# Mutating a nanobody against azurin

Azurin is a small copper-containing electron-transfer protein from Pseudomonas aeruginosa. The site considered here is a largely nonpolar patch of loops and helical segments, with some polar residues among them.

Target sequence: AECSVDIQGNDQMQFNTNAITVDKSCKQFTVNLSHPGNLPKNVMGHNWVLSTAADMQGVVTDGMASGLDKDYLKPDDSRVIAHTKLIGSGEKDSVTFDVSKLKEGEQYMSFCTFPGHSALMKGTLTLK

Starting nanobody (VHH): QVQLVESGGGLVQAGGSLRLSCAASRYLSDIQHVAWFRRAPGKEREFVAAIVWSDGITYYADSVKGRFTISRDHAKNTVSLQMNSLRPEDTAVYYCAINAKDPGSSLGLLELYWGQGTRVTVSA

Computed backbone of the complex, before any changes:
């Protein structure tokens, strides 16, 4: 089974998918984030961040308080299961996490924590 | 709560011009950037233009380069989008977004504020 996904975050404040499926047979899963377009990190920066649905809002709020030089993430936030760096146009970053961190029946969300982006840049992640 | 108000939209013939403005309902601090987006009927939102507040560096979508100009007015604390040589494909609702802090909010966090939009219709 494929244990990775390619995700794009663009200048229109959109991810190119709103649902990610992780196959239970995977021991690890990799997200490859890229940023097509022309806008810099300080205007249209994107990261890919994974938490439970219940934790998403707290991660977002604490990320906004942490600022650009912390990639809009609270340092060592235990609610964050996996995350990429914040990237601007022409950049890319990847993250690999152990699938054992996911539980069947739990609701997960992936999202961007740049201020204002998670309203539109969010989606489900499901263990199948 | 902060509200952004766009103005200057309307009906114009192809080849014409419009100037959009964006203002906040109350003072915003630490403005980082301002951007314009648009959404045409049945289509997804499209980036149009942005300006970085501190240094005035501008960015434009390829579809509007050379025709649209984003500018800021320090004295009025407002942002404008000058739209020249308008085409029917520019027909859309235009939204401004301001990345800034509201000192009157309880947390004072850096957020992205949106306007309700102003309609631009370009007739053939």
């Amino acid at each position: 089974a494929e244990c990775s996904v390619d995700i794009q975050g663009n200048d229109q404040m959109q991810f190119n998918t709103n649902a990610i499926t992780v196959d239970k047979s995977c021991k690890q899963f990799t997200v490859n984030l890229s940023h097509p377009g022309n806008l810099p990190k300080n205007v249209m920066g994107h990261n890919w961040v994974l938490s439970t649905a219940a934790d998403m809002q707290g991660v977002v709020t604490d990320g906004m308080a942490s600022g650009l030089d912390k990639d809009y993430l609270k340092p060592d936030d235990s609610r964050v299961i996996a995350h990429t760096k914040l990237i601007g146009s022409g950049e890319k970053d990847s993250v690999t996490f152990d699938v054992s961190k996911l539980k069947e029946g739990e609701q997960y969300m992936s999202f961007c924590t740049f201020p204002g982006h998670s309203a539109l840049m969010k989606g489900t992640l499901t263990l199948k | 709560q902060v509200q952004l108000v766009e103005s200057g939209g309307g009906l114009v013939q192809a080849g014409g011009s419009l100037r959009l403005s964006c203002a906040a309902s109350r003072y915003l601090s630490d403005i980082q950037h301002v951007a314009w987006f648009r959404r045409a009927p049945g289509k997804e939102r499209e980036f149009v233009a942005a300006i970085v507040w501190s240094d005035g560096i501008t960015y434009y979508a390829d579809s509007v380069k050379g025709r649209f100009t984003i500018s800021r007015d320090h004295a009025k604390n407002t942002v404008s989008l000058q739209m020249n040589s308008l085409r029917p494909e520019d027909t859309a609702v235009y939204y401004c977004a301001i990345n800034a802090k509201d000192p009157g909010s309880s947390l004072g966090l850096l957020e992205l504020y949106w306007g309700q939009g102003t309609r631009v219709t370009v007739s053939a």

Numbering runs sequentially along each chain and follows no antibody scheme. The site includes azurin's Asp11 to Gln14, Leu39, Pro40, Asn42 to Met44, Thr61, Met64, Ala65 and Phe114 to His117. All structures and binding changes here come from computational prediction, and none is measured. Each mutant is made from the best design so far and compared with it.

## Leu112Tyr

Is the Leu112Tyr mutant a stronger binder? No, it is predicted to be far weaker. Leu112, in CDR3, rests against azurin's Met13 and Gly116. With tyrosine, the nanobody cannot be placed reliably, so it is only an inference that the larger ring fits poorly.

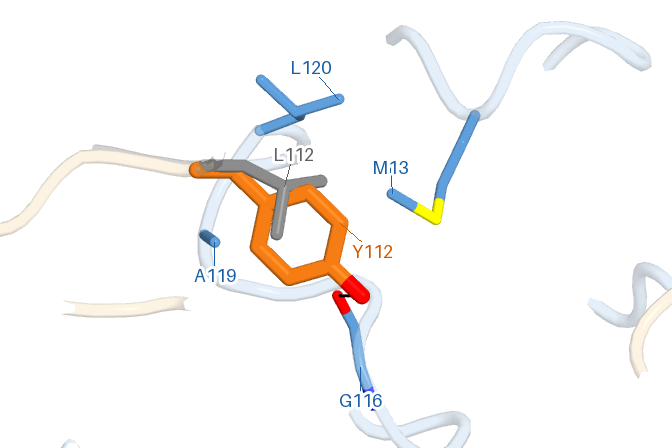
Leu112Tyr near azurin's Met13 and Gly116, with the old binder laid onto the new pose, the old side chain gray, the new one orange and target residues blue. Only one of the repeated predictions is pictured each time, with dashes for its possible hydrogen bonds; a bond that most other predictions lack is treated as absent in the text.

## Ala50Val

Does the Ala50Val mutant bind better or worse than the best design so far? Neither; predicted binding is about the same. Alanine at this CDR2 position only grazes azurin's Val43, whereas valine packs against it. That gain may be offset elsewhere: the binder's His33 loses its hydrogen bond to the Val43 backbone, and its Leu109 trades azurin's Met64 for Thr61.

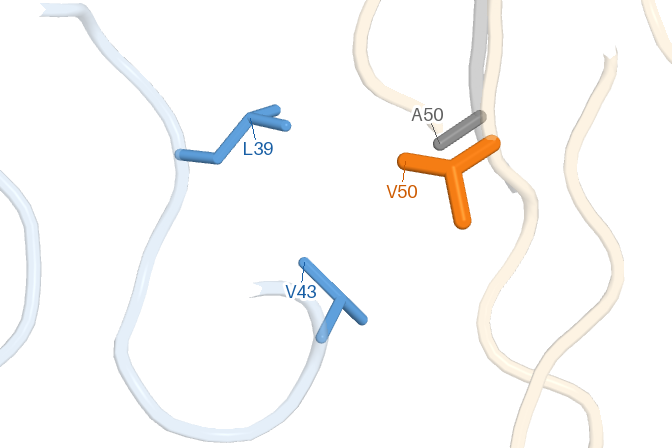
Ala50Val beside azurin's Leu39 and Val43.

## Leu109Phe

Does Leu109Phe improve recognition of the target? No, predicted recognition is essentially unaffected. Both side chains at this CDR3 position lie against azurin's Met64 and Ala65, suggesting that either large nonpolar group can cover this helical surface.

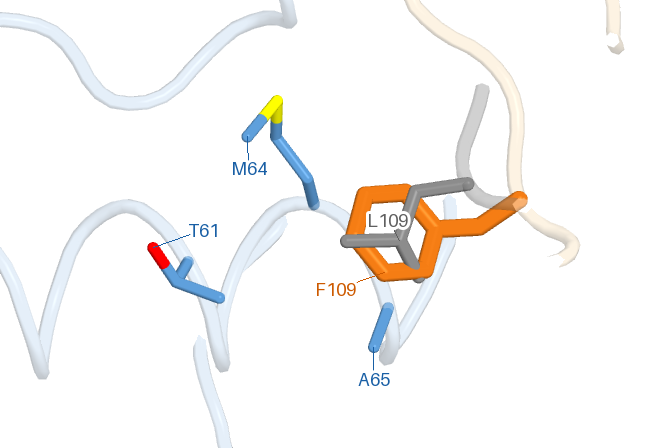
Leu109Phe with azurin's Thr61, Met64 and Ala65.

## Lys101Arg and Ser106Gly

Weaker or stronger: the binder with Lys101Arg and Ser106Gly? Slightly stronger in the prediction, and both mutations are carried forward. Neither CDR3 position holds a lasting contact with azurin before or after, so the contacts do not explain the gain, and neither mutation can be credited alone.

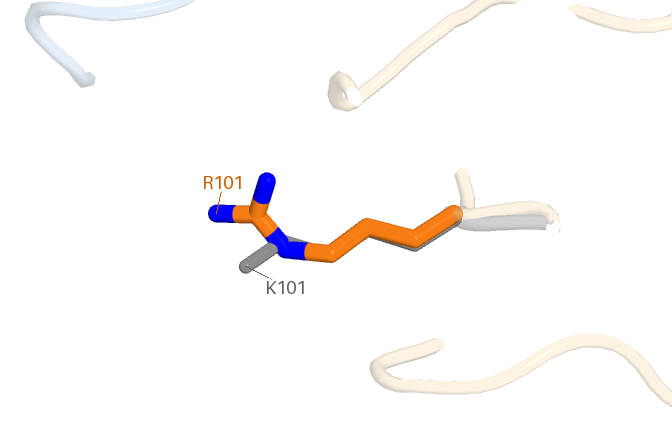
Lys101Arg, with no target residue near enough to draw.

## His33Leu and Leu109His

Would ordering His33Leu with Leu109His give me a better binder than I have now? No, a far worse one is expected. In CDR1, His33 touches azurin's Val43 and Phe114 and hydrogen-bonds to the Val43 backbone; leucine keeps only the Val43 packing. Histidine at 109 meets azurin's Thr61 instead of Ala65. Either mutation, or both, could be responsible.

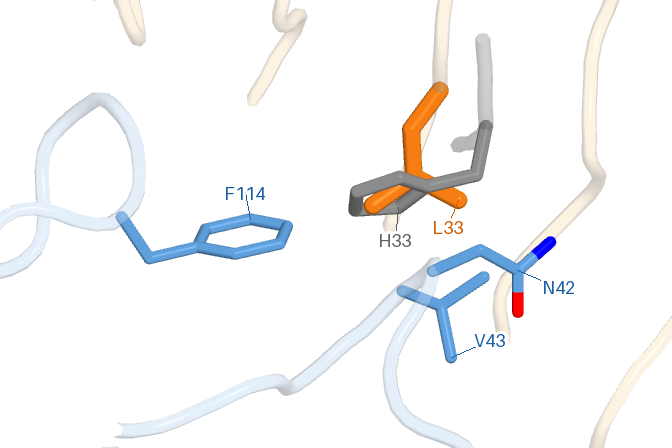
His33Leu with azurin's Asn42, Val43 and Phe114.

## Leu107Glu and Leu110Ile

Is the mutant with Leu107Glu and Leu110Ile a stronger binder? No, it is predicted to bind about as well. In CDR3, residue 107 only brushes azurin's Thr61 either way. Leu110 packs against azurin's Pro115, while isoleucine merely skims Pro115 and Met64. Other contacts, including the hydrogen bond from the binder's His33, disappear at little apparent cost.

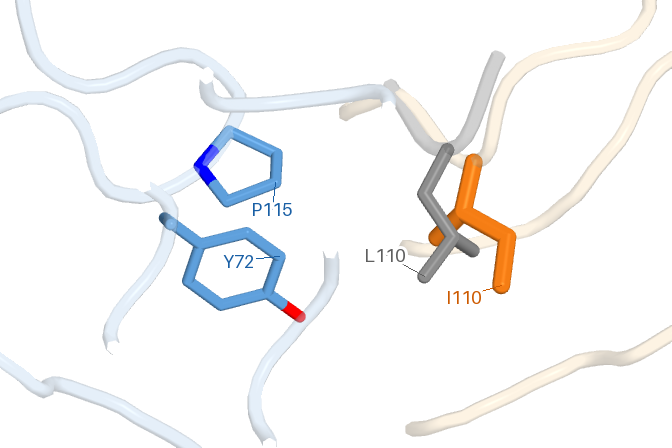
Leu110Ile near azurin's Tyr72 and Pro115.

## Glu111Tyr and Leu112Tyr

Does the mutant with Glu111Tyr and Leu112Tyr bind better or worse? Worse; predicted binding drops sharply. CDR3 residue 111 stays against azurin's Met64, and Tyr112 adds azurin's Pro115 to Met13 and Gly116. However, the binder's His33 loses its hydrogen bond and its Leu109 leaves azurin's Ala65. The added bulk may disturb the fit elsewhere.

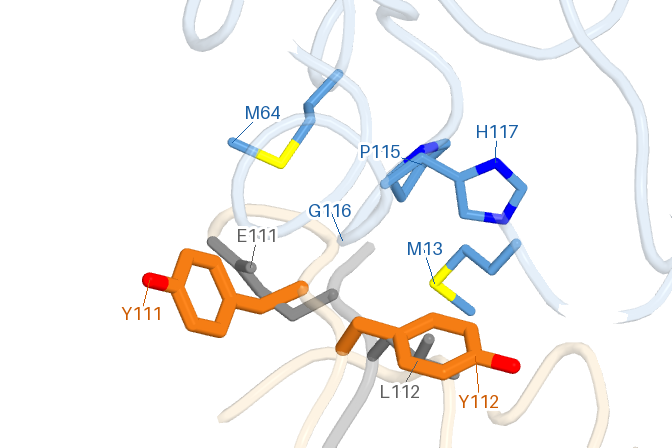
Glu111Tyr and Leu112Tyr with azurin's Met13, Met64, Pro115 and Gly116.

## Ile57Thr

Does Ile57Thr improve recognition of azurin? Yes, predicted recognition improves slightly, and the mutation is kept. Neither side chain at this CDR2 position engages the target steadily, and the binder's Glu111 loosens from azurin's Met64. The contacts leave the gain unexplained.

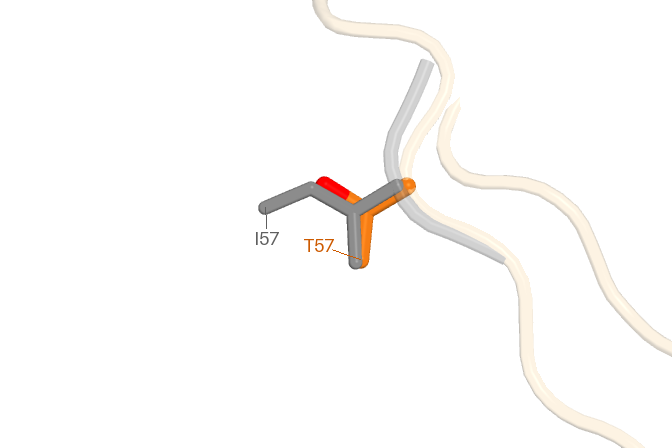
Ile57Thr, with no azurin residue close enough to show.

## Leu107Ser and Glu111Tyr

Weaker or stronger: the binder with Leu107Ser and Glu111Tyr? Much weaker, as modelled. Serine gives up leucine's faint contact with azurin's Thr61, while tyrosine presses on azurin's Met64, which glutamate only grazes. New contacts form elsewhere, but the binder's His33 loses its hydrogen bond and its Leu112 leaves azurin's Met13. This mutant alone cannot separate the two mutations' effects.

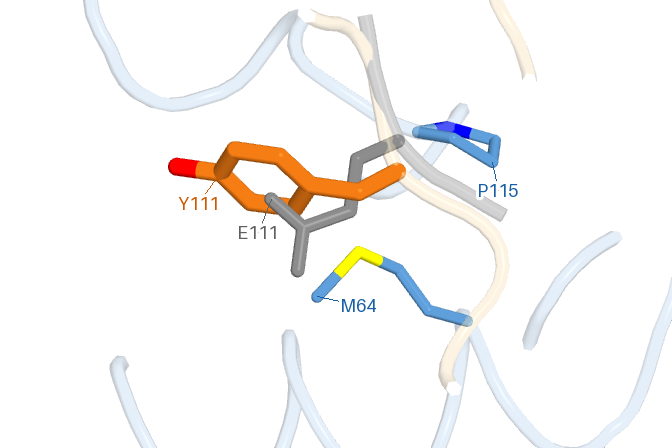
Glu111Tyr beside azurin's Met64 and Pro115.

## His33Ile

Would ordering His33Ile give me a better binder? No, the prediction is a far worse one. No dependable bound arrangement emerges to compare with histidine's contacts at azurin's Val43 and Phe114. Together with the earlier leucine mutant, this suggests that a branched aliphatic chain is a poor substitute for the flat, polar ring.

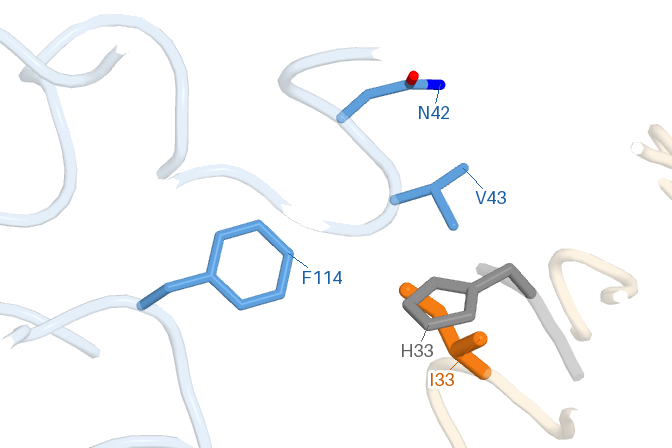
His33Ile with azurin's Asn42, Val43 and Phe114.

## Leu107Ser

Is the mutant with Leu107Ser alone a stronger binder? No, it is predicted to be weaker. The light touch on azurin's Thr61 goes, and the binder's Phe47 leaves azurin's Asp11. Glutamate is tolerated at 107 alongside Leu110Ile, so side-chain length may matter more here than hydrophobicity. The drop is smaller than with Glu111Tyr included, implying that the tyrosine does additional harm in that pair.

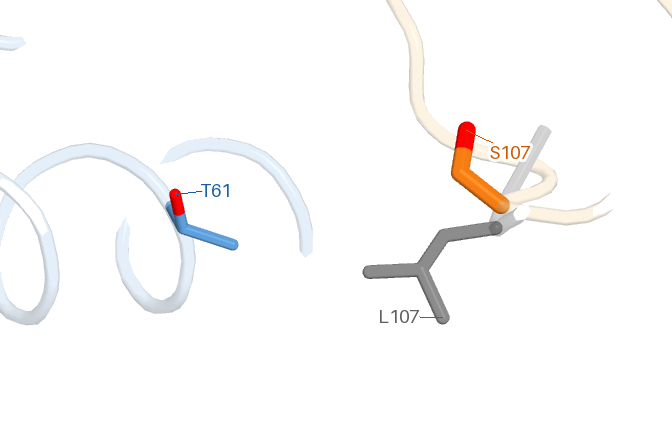
Leu107Ser near azurin's Thr61.

## Ala50Ile and Asn99Ile

Does the mutant with Ala50Ile and Asn99Ile bind better or worse? Neither; computed binding is about the same. Ile50 reaches azurin's Val43, but Ile99 in CDR3, like asparagine, hardly meets azurin's Phe114 and Pro115. The binder's His33 moves its hydrogen bond to the backbone of azurin's Asn42. Gains may be cancelled in the framework, where Phe37 leaves azurin's Met44 and Glu44 loses its hydrogen bond to azurin's Gln14.

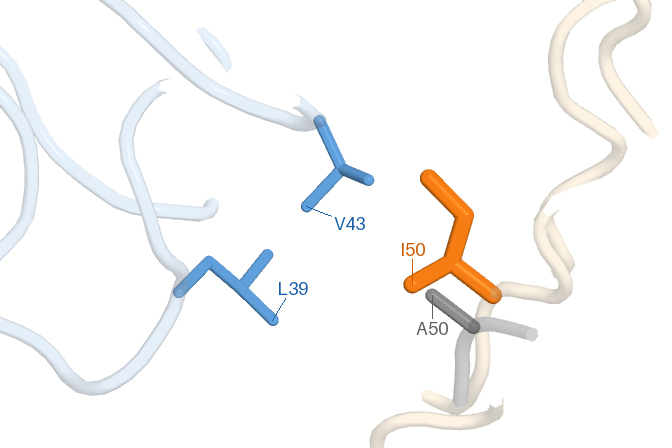
Ala50Ile beside azurin's Leu39 and Val43.

## Leu109Ala

Does Leu109Ala improve recognition of the target? No, predicted recognition worsens. Leucine covers azurin's Met64 and Ala65, whereas alanine scarcely reaches Met64. The binder's Arg45 also loses a hydrogen bond to the backbone of azurin's Met13. Since phenylalanine is tolerated, position 109 appears to need nonpolar bulk.

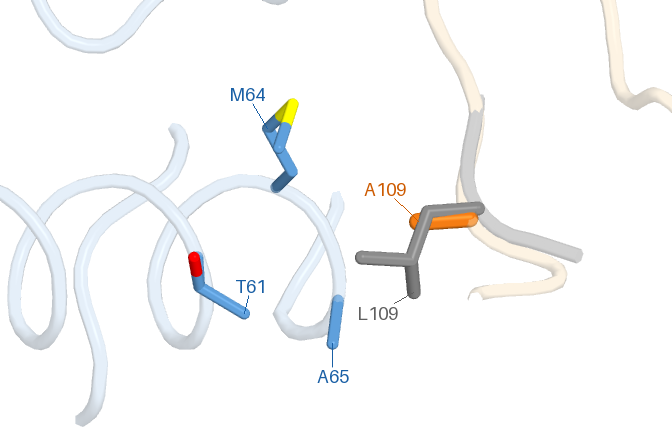
Leu109Ala with azurin's Thr61, Met64 and Ala65.

## Leu112His

Weaker or stronger: the binder with Leu112His? Far weaker, by prediction. On azurin, histidine keeps Gly116, gains Phe114 and hydrogen-bonds to the Pro115 backbone, but loses Met13. Framework residues Phe37, Glu44 and Arg45 also lose contacts. As tyrosine fares badly too, this spot probably suits an aliphatic chain better than a ring bearing polar atoms.

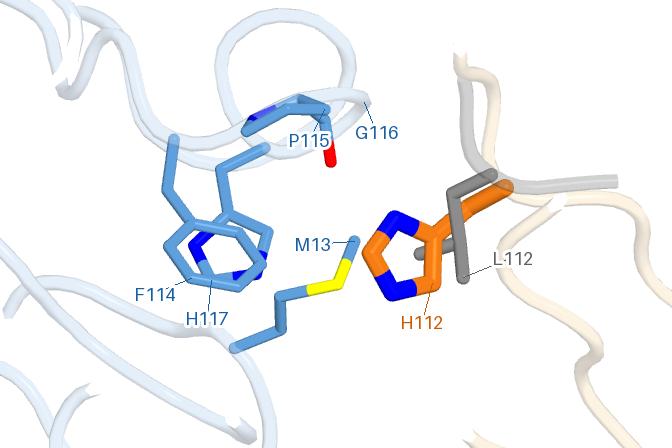
Leu112His with azurin's Met13, Phe114, Pro115 and Gly116.

## Tyr59Leu

Would ordering Tyr59Leu give me a better binder? No, a much worse one is expected. Tyr59, in CDR2, lies against azurin's Leu39 and Pro40; leucine meets azurin's Asp11 instead, and the nanobody shifts. The binder's His33 loses its hydrogen bond and its contact with azurin's Phe114. Aromatic rings often stack well on proline, so the tyrosine may help set the binding orientation.

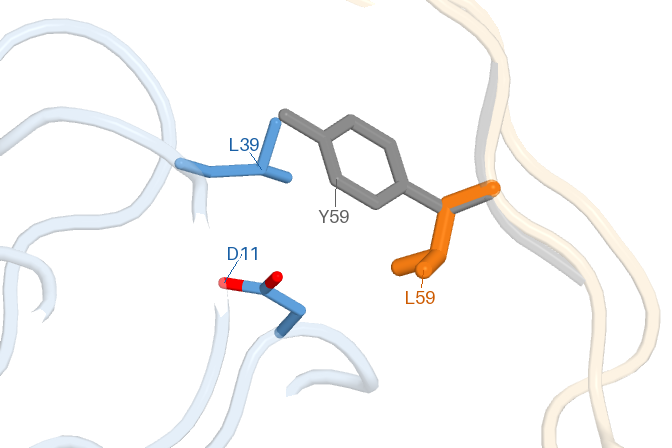
Tyr59Leu near azurin's Asp11 and Leu39, with the old binder laid onto the new pose.

## Asn99Leu

Is the Asn99Leu mutant a stronger binder? Yes, it is predicted to be stronger, and the mutation is kept. Leucine packs against azurin's Phe114 and Pro115, which asparagine only brushes, and the binder's Glu111 regains azurin's Met64. A nonpolar chain plausibly suits these two rings better than an amide does. Shape seems to matter too, since isoleucine, tried only with Ala50Ile, does not make this packing.

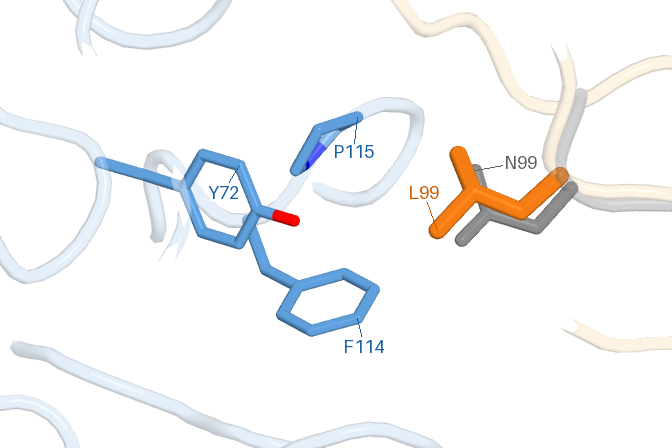
Asn99Leu with azurin's Tyr72, Phe114 and Pro115.

## Lys101Arg, Ser106Gly, Ile57Thr and Asn99Leu together

The best design overall carries these four mutations. It is predicted to bind far better than the starting nanobody, and its interface is modelled with confidence.

Final sequence: QVQLVESGGGLVQAGGSLRLSCAASRYLSDIQHVAWFRRAPGKEREFVAAIVWSDGTTYYADSVKGRFTISRDHAKNTVSLQMNSLRPEDTAVYYCAILARDPGSGLGLLELYWGQGTRVTVSA

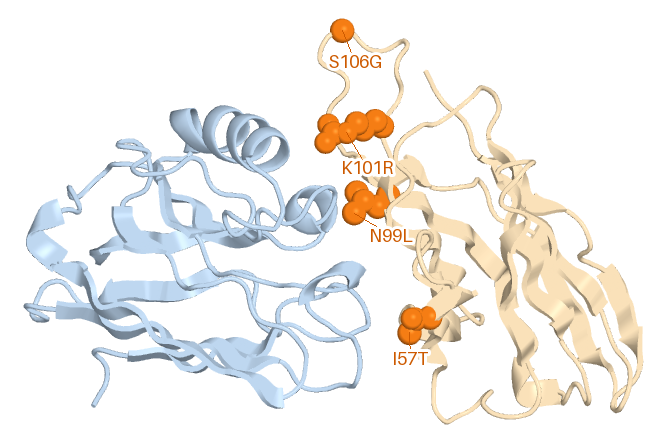
The final complex, with azurin pale blue, the nanobody pale orange and side chains that differ from the start as orange spheres.

## What azurin wants from a binder

The predictions favor well-fitted nonpolar side chains in CDR3: leucine at 99 against azurin's Phe114 and Pro115, leucine at 112 against its Met13 and Gly116, and leucine or phenylalanine at 109 against its Met64 and Ala65. They also favor keeping two binder rings, His33 on azurin's Val43 and Phe114, and Tyr59 on its Leu39 and Pro40. The His33 hydrogen bond to Val43 seems dispensable, as several mutants lose it without penalty. Framework residues Phe37, Glu44, Phe47 and Trp114 also contact the target, though no mutant tests them directly.

The predictions argue against tyrosine or histidine at binder position 112, branched aliphatic chains at 33, leucine at 59, alanine at 109, serine at 107 and probably tyrosine at 111. Extra bulk at 50 brings no clear benefit. A new contact does not by itself improve predicted binding; the clearest gain comes from adding nonpolar packing while the surrounding interface stays in place.